Designing a minibinder against the AMP-binding enzyme of Staphylococcus pettenkoferi

Target sequence: MIGGRNVYPSEIEAQALTHPDISEVLVIGETHAQFGQVAVMLYVGERTLTYREFRHFMEDRCARYQIPSKLLRVAEMEYTASGKIARKRMALAYEEGRLKR

Starting binder: GIYELARRLERAGSAAEAVDILFKLARVYKAEEEEIKRDGEARRLLRKGARRALELVPRMADYINPEIREFFRRFAEELAQ

A model of the two together, with the target as the first chain:
Amino acid sequence: MIGGRNVYPSEIEAQALTHPDISEVLVIGETHAQFGQVAVMLYVGERTLTYREFRHFMEDRCARYQIPSKLLRVAEMEYTASGKIARKRMALAYEEGRLKR
Amino acid sequence: GIYELARRLERAGSAAEAVDILFKLARVYKAEEEEIKRDGEARRLLRKGARRALELVPRMADYINPEIREFFRRFAEELAQ
Repeated sequence: MIGGRNVYPSEIEAQALTHPDISEVLVIGETHAQFGQVAVMLYVGERTLTYREFRHFMEDRCARYQIPSKLLRVAEMEYTASGKIARKRMALAYEEGRLKR
Repeated sequence: GIYELARRLERAGSAAEAVDILFKLARVYKAEEEEIKRDGEARRLLRKGARRALELVPRMADYINPEIREFFRRFAEELAQ
């Protein structure tokens, strides 16, 4: 739940993956002192997208409240033994400032 | 802690780094505001960090939405006084 509305990371991730320069994506929550939970998009891609460029892309694909508030390009995603993105490990690394960029 | 975050903010080399620090700093500040206001050393360090953050605010637009950037601008202005 972000900004008092239900946000389902998988829906946002699916839309962001339609961007030609994004190859992997993970949407996580982060607590903002004023705005509560905000969505942060971690992504692997060919180049660093500016927030304005990404927001423009997403405006036709989802509701405004679903668009992540922060973007962070990462060098790679970590995976579980089952082959899925290791969401908890990625979120912890983000929180601790350990993500490789 | 508030001292470490303030020192890191003063040394921030990029807007991206400053944004990451400010998310944490604002949460700690909100939780410990009255203690920090009574702590002259914390306030001194925060003033220095906030002045650095203000230099970087225009470039934060590359990483965060306008509402969060405006919040950080106002927060840093308040701390820099």

Every structure and every effect on binding described here came from computation, not from experiment.

Design 1. Under D62M and F71A, predicted affinity for the target went down from that of the starting design. M62, in binder helix 3, kept the backbone hydrogen bond to target Y51 and added packing on T50. In helix 4, F71 had covered target H32, Q34 and F35, whereas alanine reached only F35. Lost coverage of that loop was a plausible cost, though the edits were not tested apart. The starting design remained the running best.

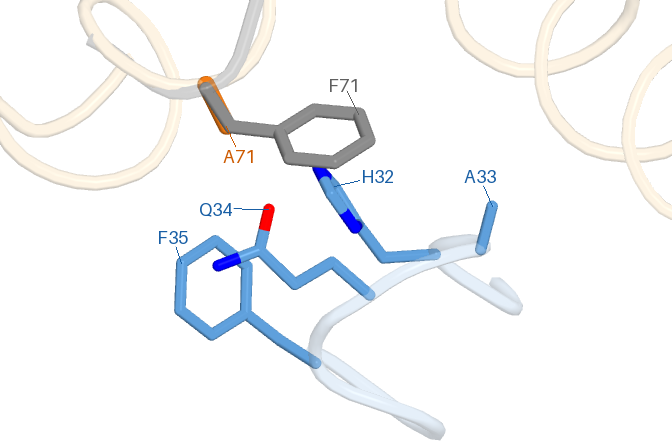
F71A beside target H32, Q34 and F35, with the old side chain gray, the new one orange and target residues blue. Only one of the repeated predictions is pictured each time, with dashes for its possible hydrogen bonds; the description keeps to bonds found in a majority of the models.

Design 2. Following A61R and E67K, predicted binding was greatly reduced. Position 61, in helix 3, only grazed target Y51 as either residue. E67, in helix 4, had formed a salt bridge with target R64, and lysine instead lay against F35. Putting a positive charge near that arginine probably hurt. Neither edit was kept.

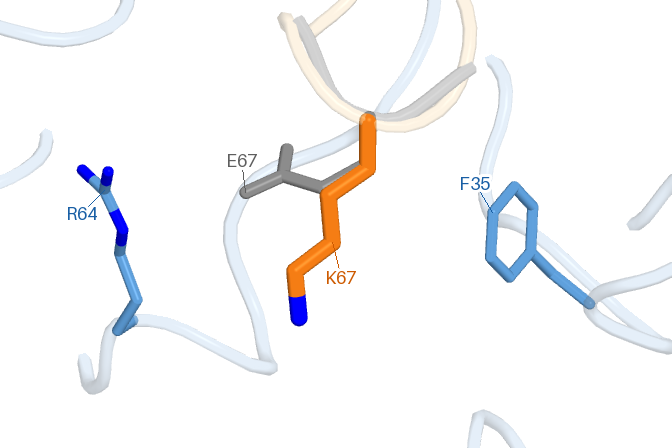
E67K with target F35 and R64.

Design 3. The F23Y and F71V variant, set against the running best, was a much weaker binder in the model. F23, in helix 2, had nestled among target E30, H32, V38 and K70, and F71 had covered the loop carrying H32. The variant could not be placed reliably, so its contacts were unknown. An added hydroxyl might have crowded the first site, or valine underfilled the second. Both were dropped.

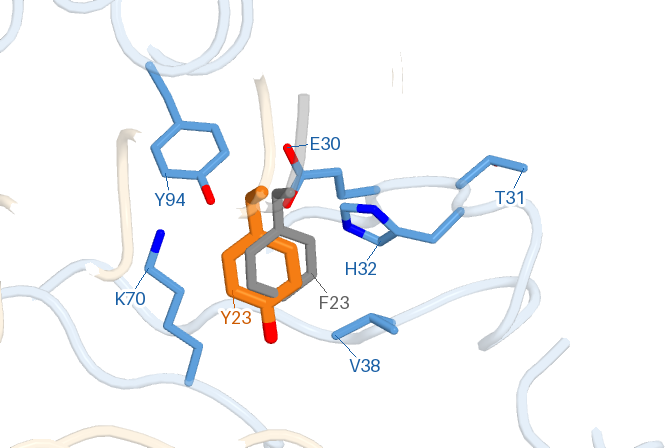
F23Y with target E30, H32, V38 and K70.

Design 4. Computed for F71H: tighter binding to the target. Histidine still packed on target H32 and Q34 and added a hydrogen bond to H32. It gave up target F35, which binder E67 now touched. A ring able to hydrogen bond apparently suited this partly polar loop better than a purely hydrophobic one. This design became the running best.

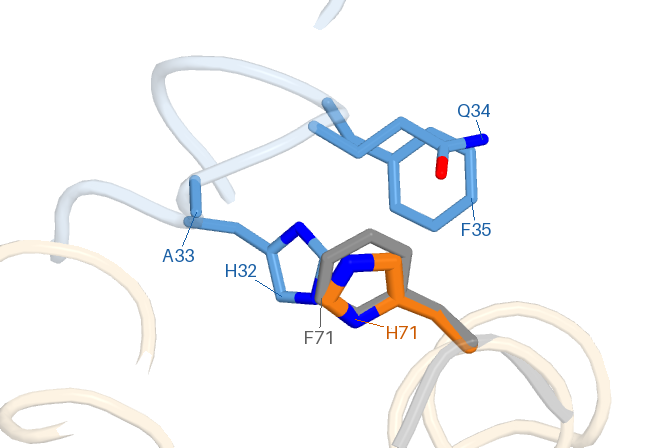
F71H with target H32, Q34 and F35.

Design 5. Under D20E and F72Y, expected affinity fell sharply. D20, in helix 2, had formed salt bridges with target K70 and R101, while F72, in helix 4, had rested on target H32. No trustworthy arrangement of the complex emerged. Both edits were conservative but enlarged a side chain, suggesting little spare room at one site or both. Neither was retained.

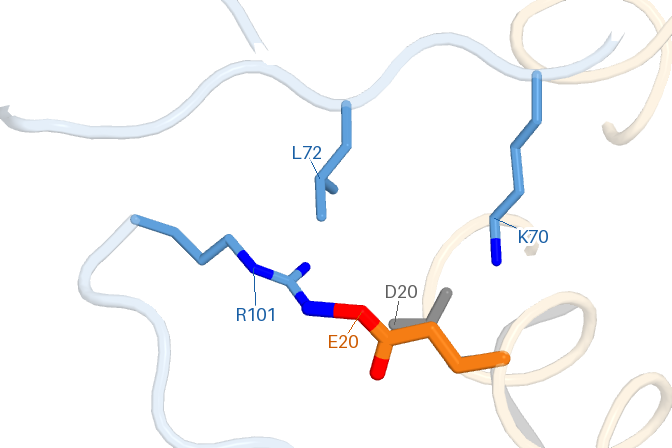
D20E with target K70, L72 and R101.

Design 6. Following D20N, modelled binding was reduced. Asparagine offered a single hydrogen bond to target K70 in place of the salt bridges to K70 and R101. Since the two side chains are nearly the same size, the result pointed to the value of negative charge between these basic residues. D20 stayed.

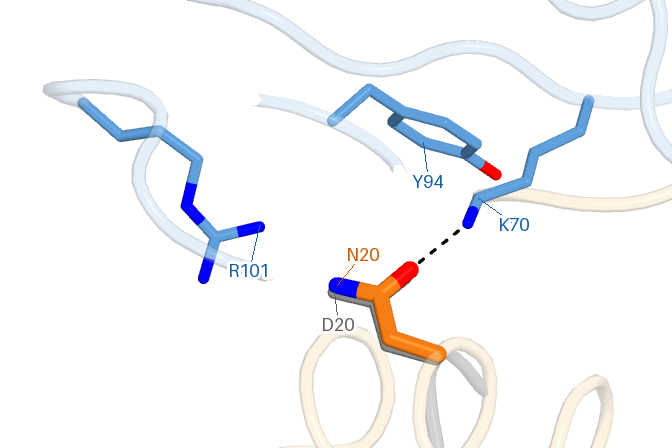
D20N with target K70 and R101.

Design 7. The F23P variant was predicted to be a weaker binder than the running best. Proline touched target E30 and H32 but not V38 or K70. Binder R27 also lost its salt bridge to target E30, and binder H71 lost its hold on H32. New contacts from binder V19 to target K70 and from H71 to target F35 apparently did not compensate. Proline may have both underfilled the site and distorted helix 2, and it was rejected.

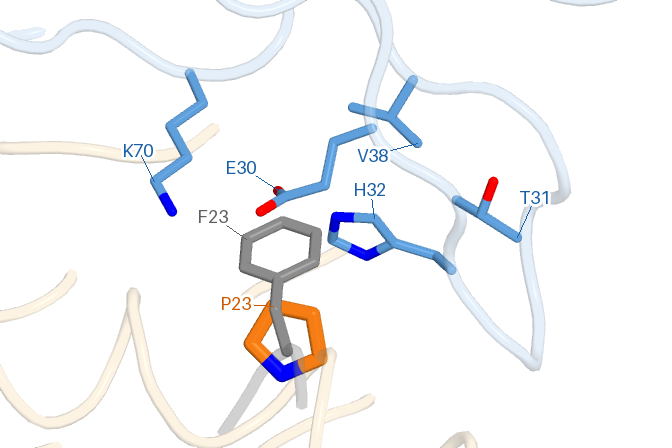
F23P with target E30, H32, V38 and K70.

Design 8. Computed for R27M and E67D: essentially unaltered binding. R27, in helix 2, had made salt bridges to target E30 and E95 and a hydrogen bond to the T31 backbone. Methionine kept only the packing on T31 and A33. The shorter D67 touched target F35 but lost the bridge to R64, and binder F23 slipped off target K70. These contacts were either dispensable or offset in a way the contacts did not show. The running best was unchanged.

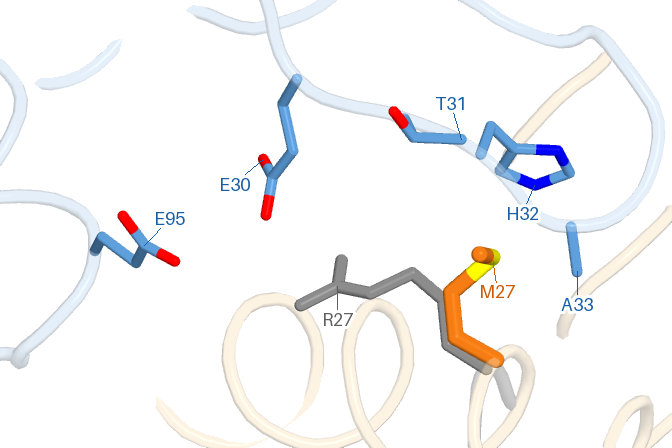
R27M with target E30, T31, A33 and E95.

Design 9. Under R27L and Y63F, predicted affinity went up. Leucine packed on target T31 and A33 without arginine's polar bonds, and binder F23 again left target K70. F63, in helix 3, kept tyrosine's backbone hydrogen bond to target L71. No new contact explained the gain. Less polar side chains may have been easier to bury, but neither edit could be credited alone. Both entered the running best.

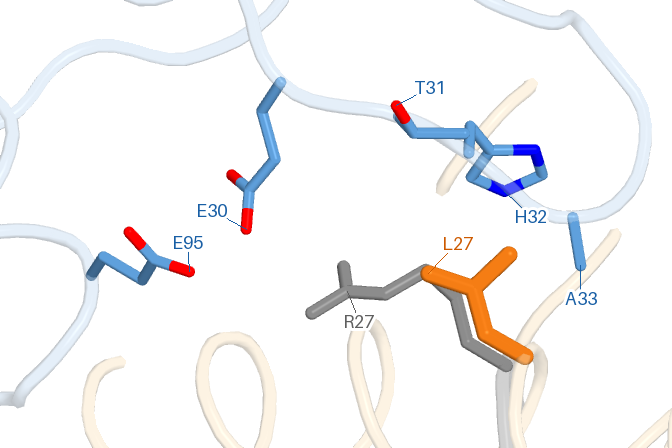
R27L with target E30, T31, A33 and E95.

Design 10. Following A26V and R74E, computed binding was much reduced. Valine, in helix 2, packed on target A33, which alanine had only brushed. R74, in helix 4, had been marginally in touch with target Q34, and glutamate found no lasting partner. Binder H71 gained a hydrogen bond to Q34. The contacts did not account for the drop, and both edits were discarded.

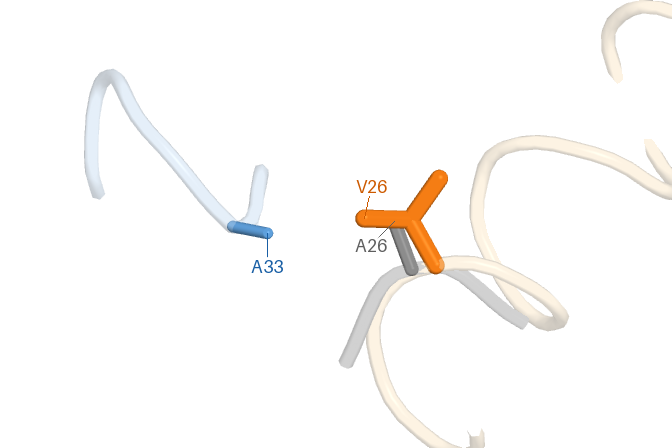
A26V with target A33.

Design 11. The K24L and D62E variant, set against the running best, was a far weaker binder by prediction. K24, in helix 2, had donated a hydrogen bond to the backbone of target E95, which a leucine side chain cannot do, and L24 made no stable contact. E62 preserved the backbone bond to target Y51. The visible loss was therefore at position 24, although D62E may have contributed. Neither was kept.

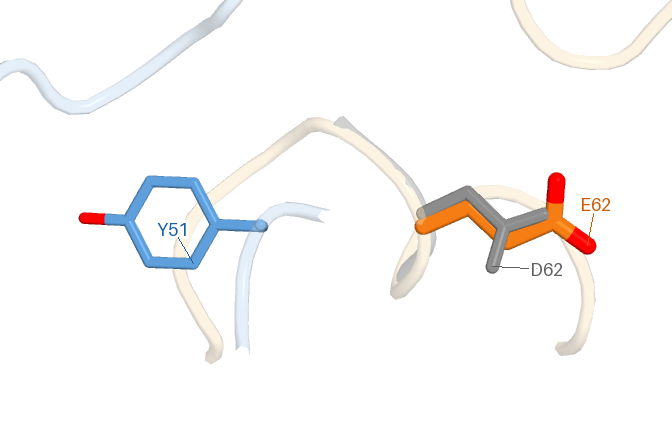
D62E with target Y51.

Design 12. Computed for A26S and L27Q: much weaker binding. A26 had skimmed target A33, and L27 had packed on T31 and A33. With no dependable model of the complex, the cause could only be inferred: two polar groups may have been poorly suited to a patch previously met by hydrocarbon. Both edits were set aside.

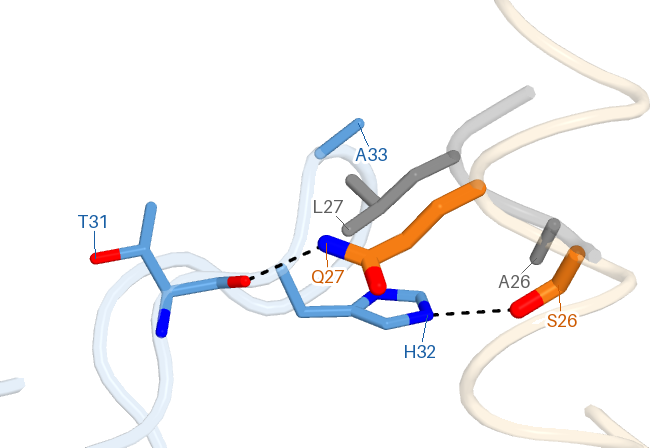
L27Q and A26S with target T31, H32 and A33.

Design 13. Under F23M, modelled affinity dropped steeply. Methionine kept contact with target E30 and H32 but lost V38. Proline had also missed V38, at a smaller cost in an earlier background, so that contact alone did not explain the size of the drop. The site appeared to prefer a broad, rigid phenyl ring, and F23 stayed.

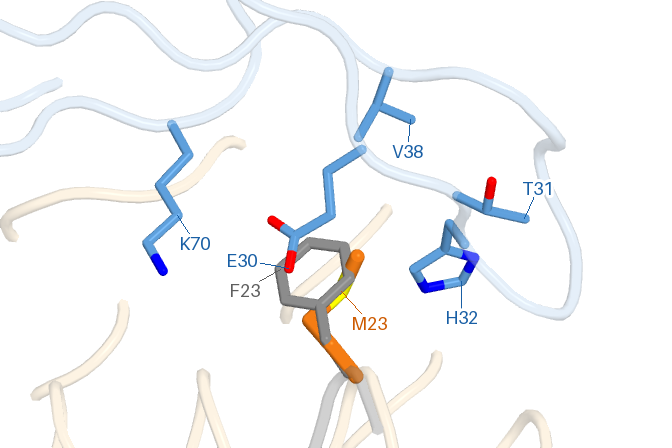
F23M with target E30, H32 and V38.

Design 14. Following L27E, predicted binding was severely reduced. Leucine had packed on target T31 and A33, while the glutamate variant had no well-defined binding position. Arginine here had reached target E30 and E95, so an acid probably faced repulsion from them, as well as offering less hydrophobic surface. L27 was retained.

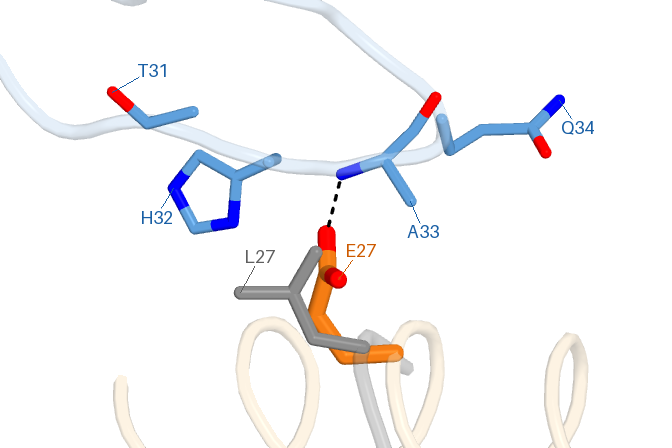
L27E with target T31, H32 and A33.

Design 15. The L27R and N65E variant was expected to bind far more weakly than the running best. Arginine recovered its bridges to target E30 and E95 and its bond to the T31 backbone. E65, in the loop before helix 4, matched asparagine's packing on target Y51 and S69 and both hydrogen bonds to S69. Contacts thus left the loss unexplained. As arginine had been tolerated earlier, a charge in this closely packed loop was suspect, but unproven. Neither edit was adopted.

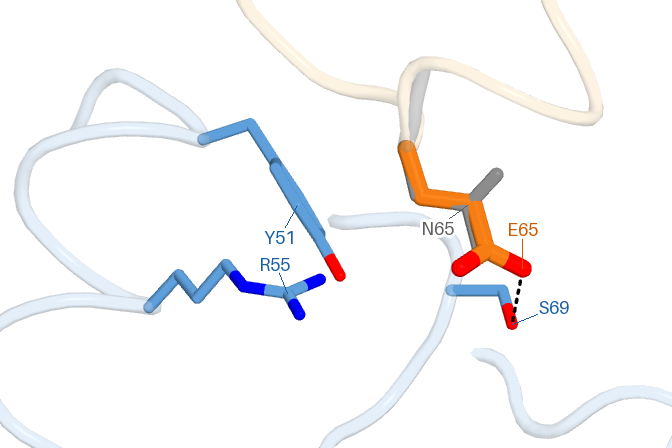
N65E with target Y51, R55 and S69.

Design 16. Computed for A16E and P66E: tighter binding. A16, in helix 2, had scarcely reached target R101, whereas glutamate formed a salt bridge with it, joining binder D20. P66, at the start of helix 4, had lightly touched target Y51 and R55, and E66 made no persistent contact. The new bridge was the likelier cause, though it was not isolated. Both edits were carried into the running best.

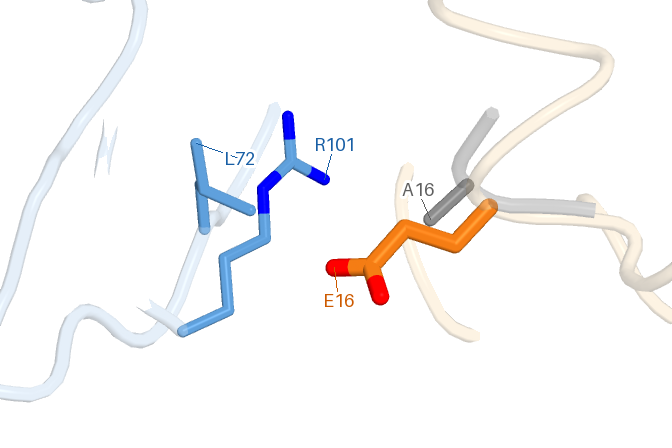
A16E with target L72 and R101.

Design 17. Under H71F and F72G, predicted affinity went down markedly. F71 regained target F35 but gave up the hydrogen bond to H32, and glycine removed position 72's packing on H32. Binder F63 picked up target K70, but binder V19, F23 and I68 lost target K70, V38 and H32 respectively. Reversing design 4 probably cost something, and glycine may have loosened helix 4 and the surrounding packing. Both were rejected.

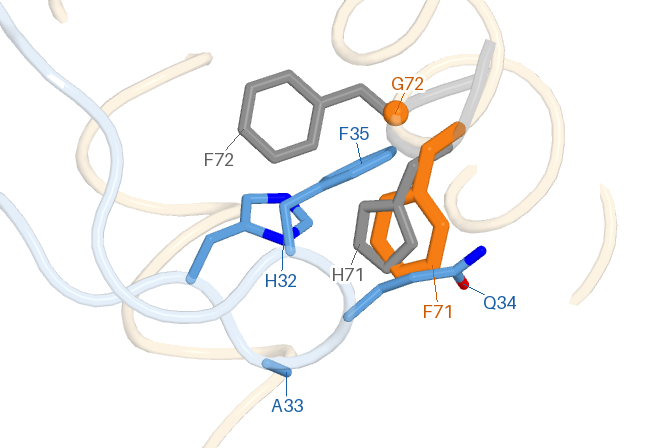
H71F and F72G with target H32, Q34 and F35.

Design 18. Following D20Q and A61F, computed binding was reduced. Glutamine lost both salt bridges and made only glancing contact with target K70, Y94 and G97. F61 added packing on target Y51 and R52, and binder E16 on target L72. As with D20N, removing the charge seemed costly, and the extra packing did not rescue it. The running best stood.

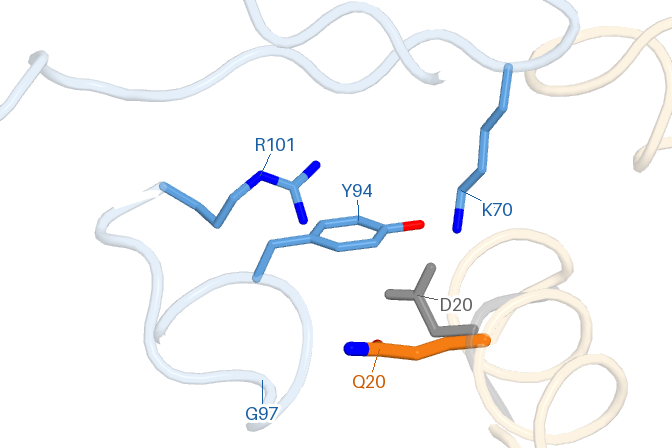
D20Q with target K70, Y94, G97 and R101.

Design 19. The D20E and I68E variant, set against the running best, was a much weaker predicted binder. E20 bridged to target R101 but not K70. In helix 4, I68 had packed on target H32, F35 and V38, and glutamate traded V38 for a hydrogen bond to S69. Binder N65 lost a hydrogen bond to target S69, and H71 its bond to target H32, although F23 gained target K70 and H71 gained F35. A charge in a hydrophobic site and a poorly positioned acid could both have hurt. Neither was kept.

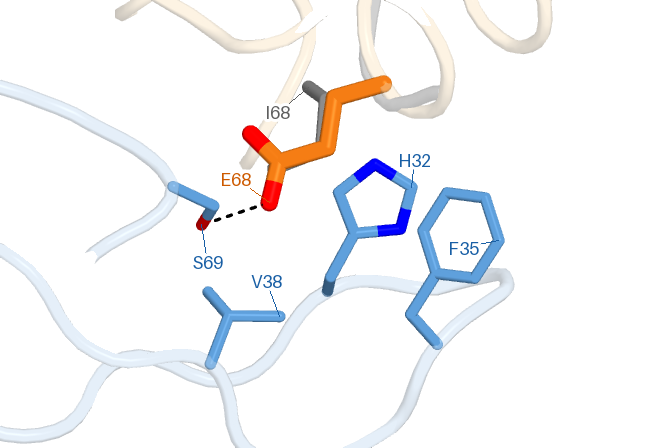
I68E with target H32, F35, V38 and S69.

The best design overall was design 16, carrying A16E, R27L, Y63F, P66E and F71H. It was predicted to bind far better than the start, with a confidently modelled interface.

Final binder: GIYELARRLERAGSAEEAVDILFKLALVYKAEEEEIKRDGEARRLLRKGARRALELVPRMADFINEEIREHFRRFAEELAQ

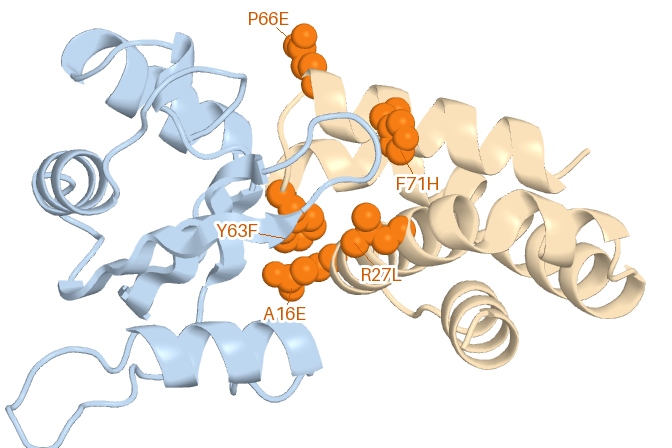
The final complex, with the target pale blue, the binder pale orange and side chains that differ from the start as orange spheres.

The predictions favored close packing around target H32 and V38, supplied by phenylalanine at binder position 23, with isoleucine at 68 and phenylalanine at 72, and a hydrogen-bonding histidine at 71. Target K70 and R101 were best met by aspartate at 20, with glutamate at 16 also reaching R101. Leucine at 27 suited target T31 and A33. The best design also kept K24's bond to target E95, E67's bridge to target R64, and the backbone bonds from binder positions 62, 63 and 65 to target Y51, L71 and S69.

Single edits argued against neutralizing position 20, replacing the ring at 23 with proline or methionine, and putting an acid at 27. Paired edits cautioned, less directly, against lengthening D20, removing K24, enlarging A26, charging positions 65 or 68, reversing the charge at 67, and stripping side chains from 71 or 72.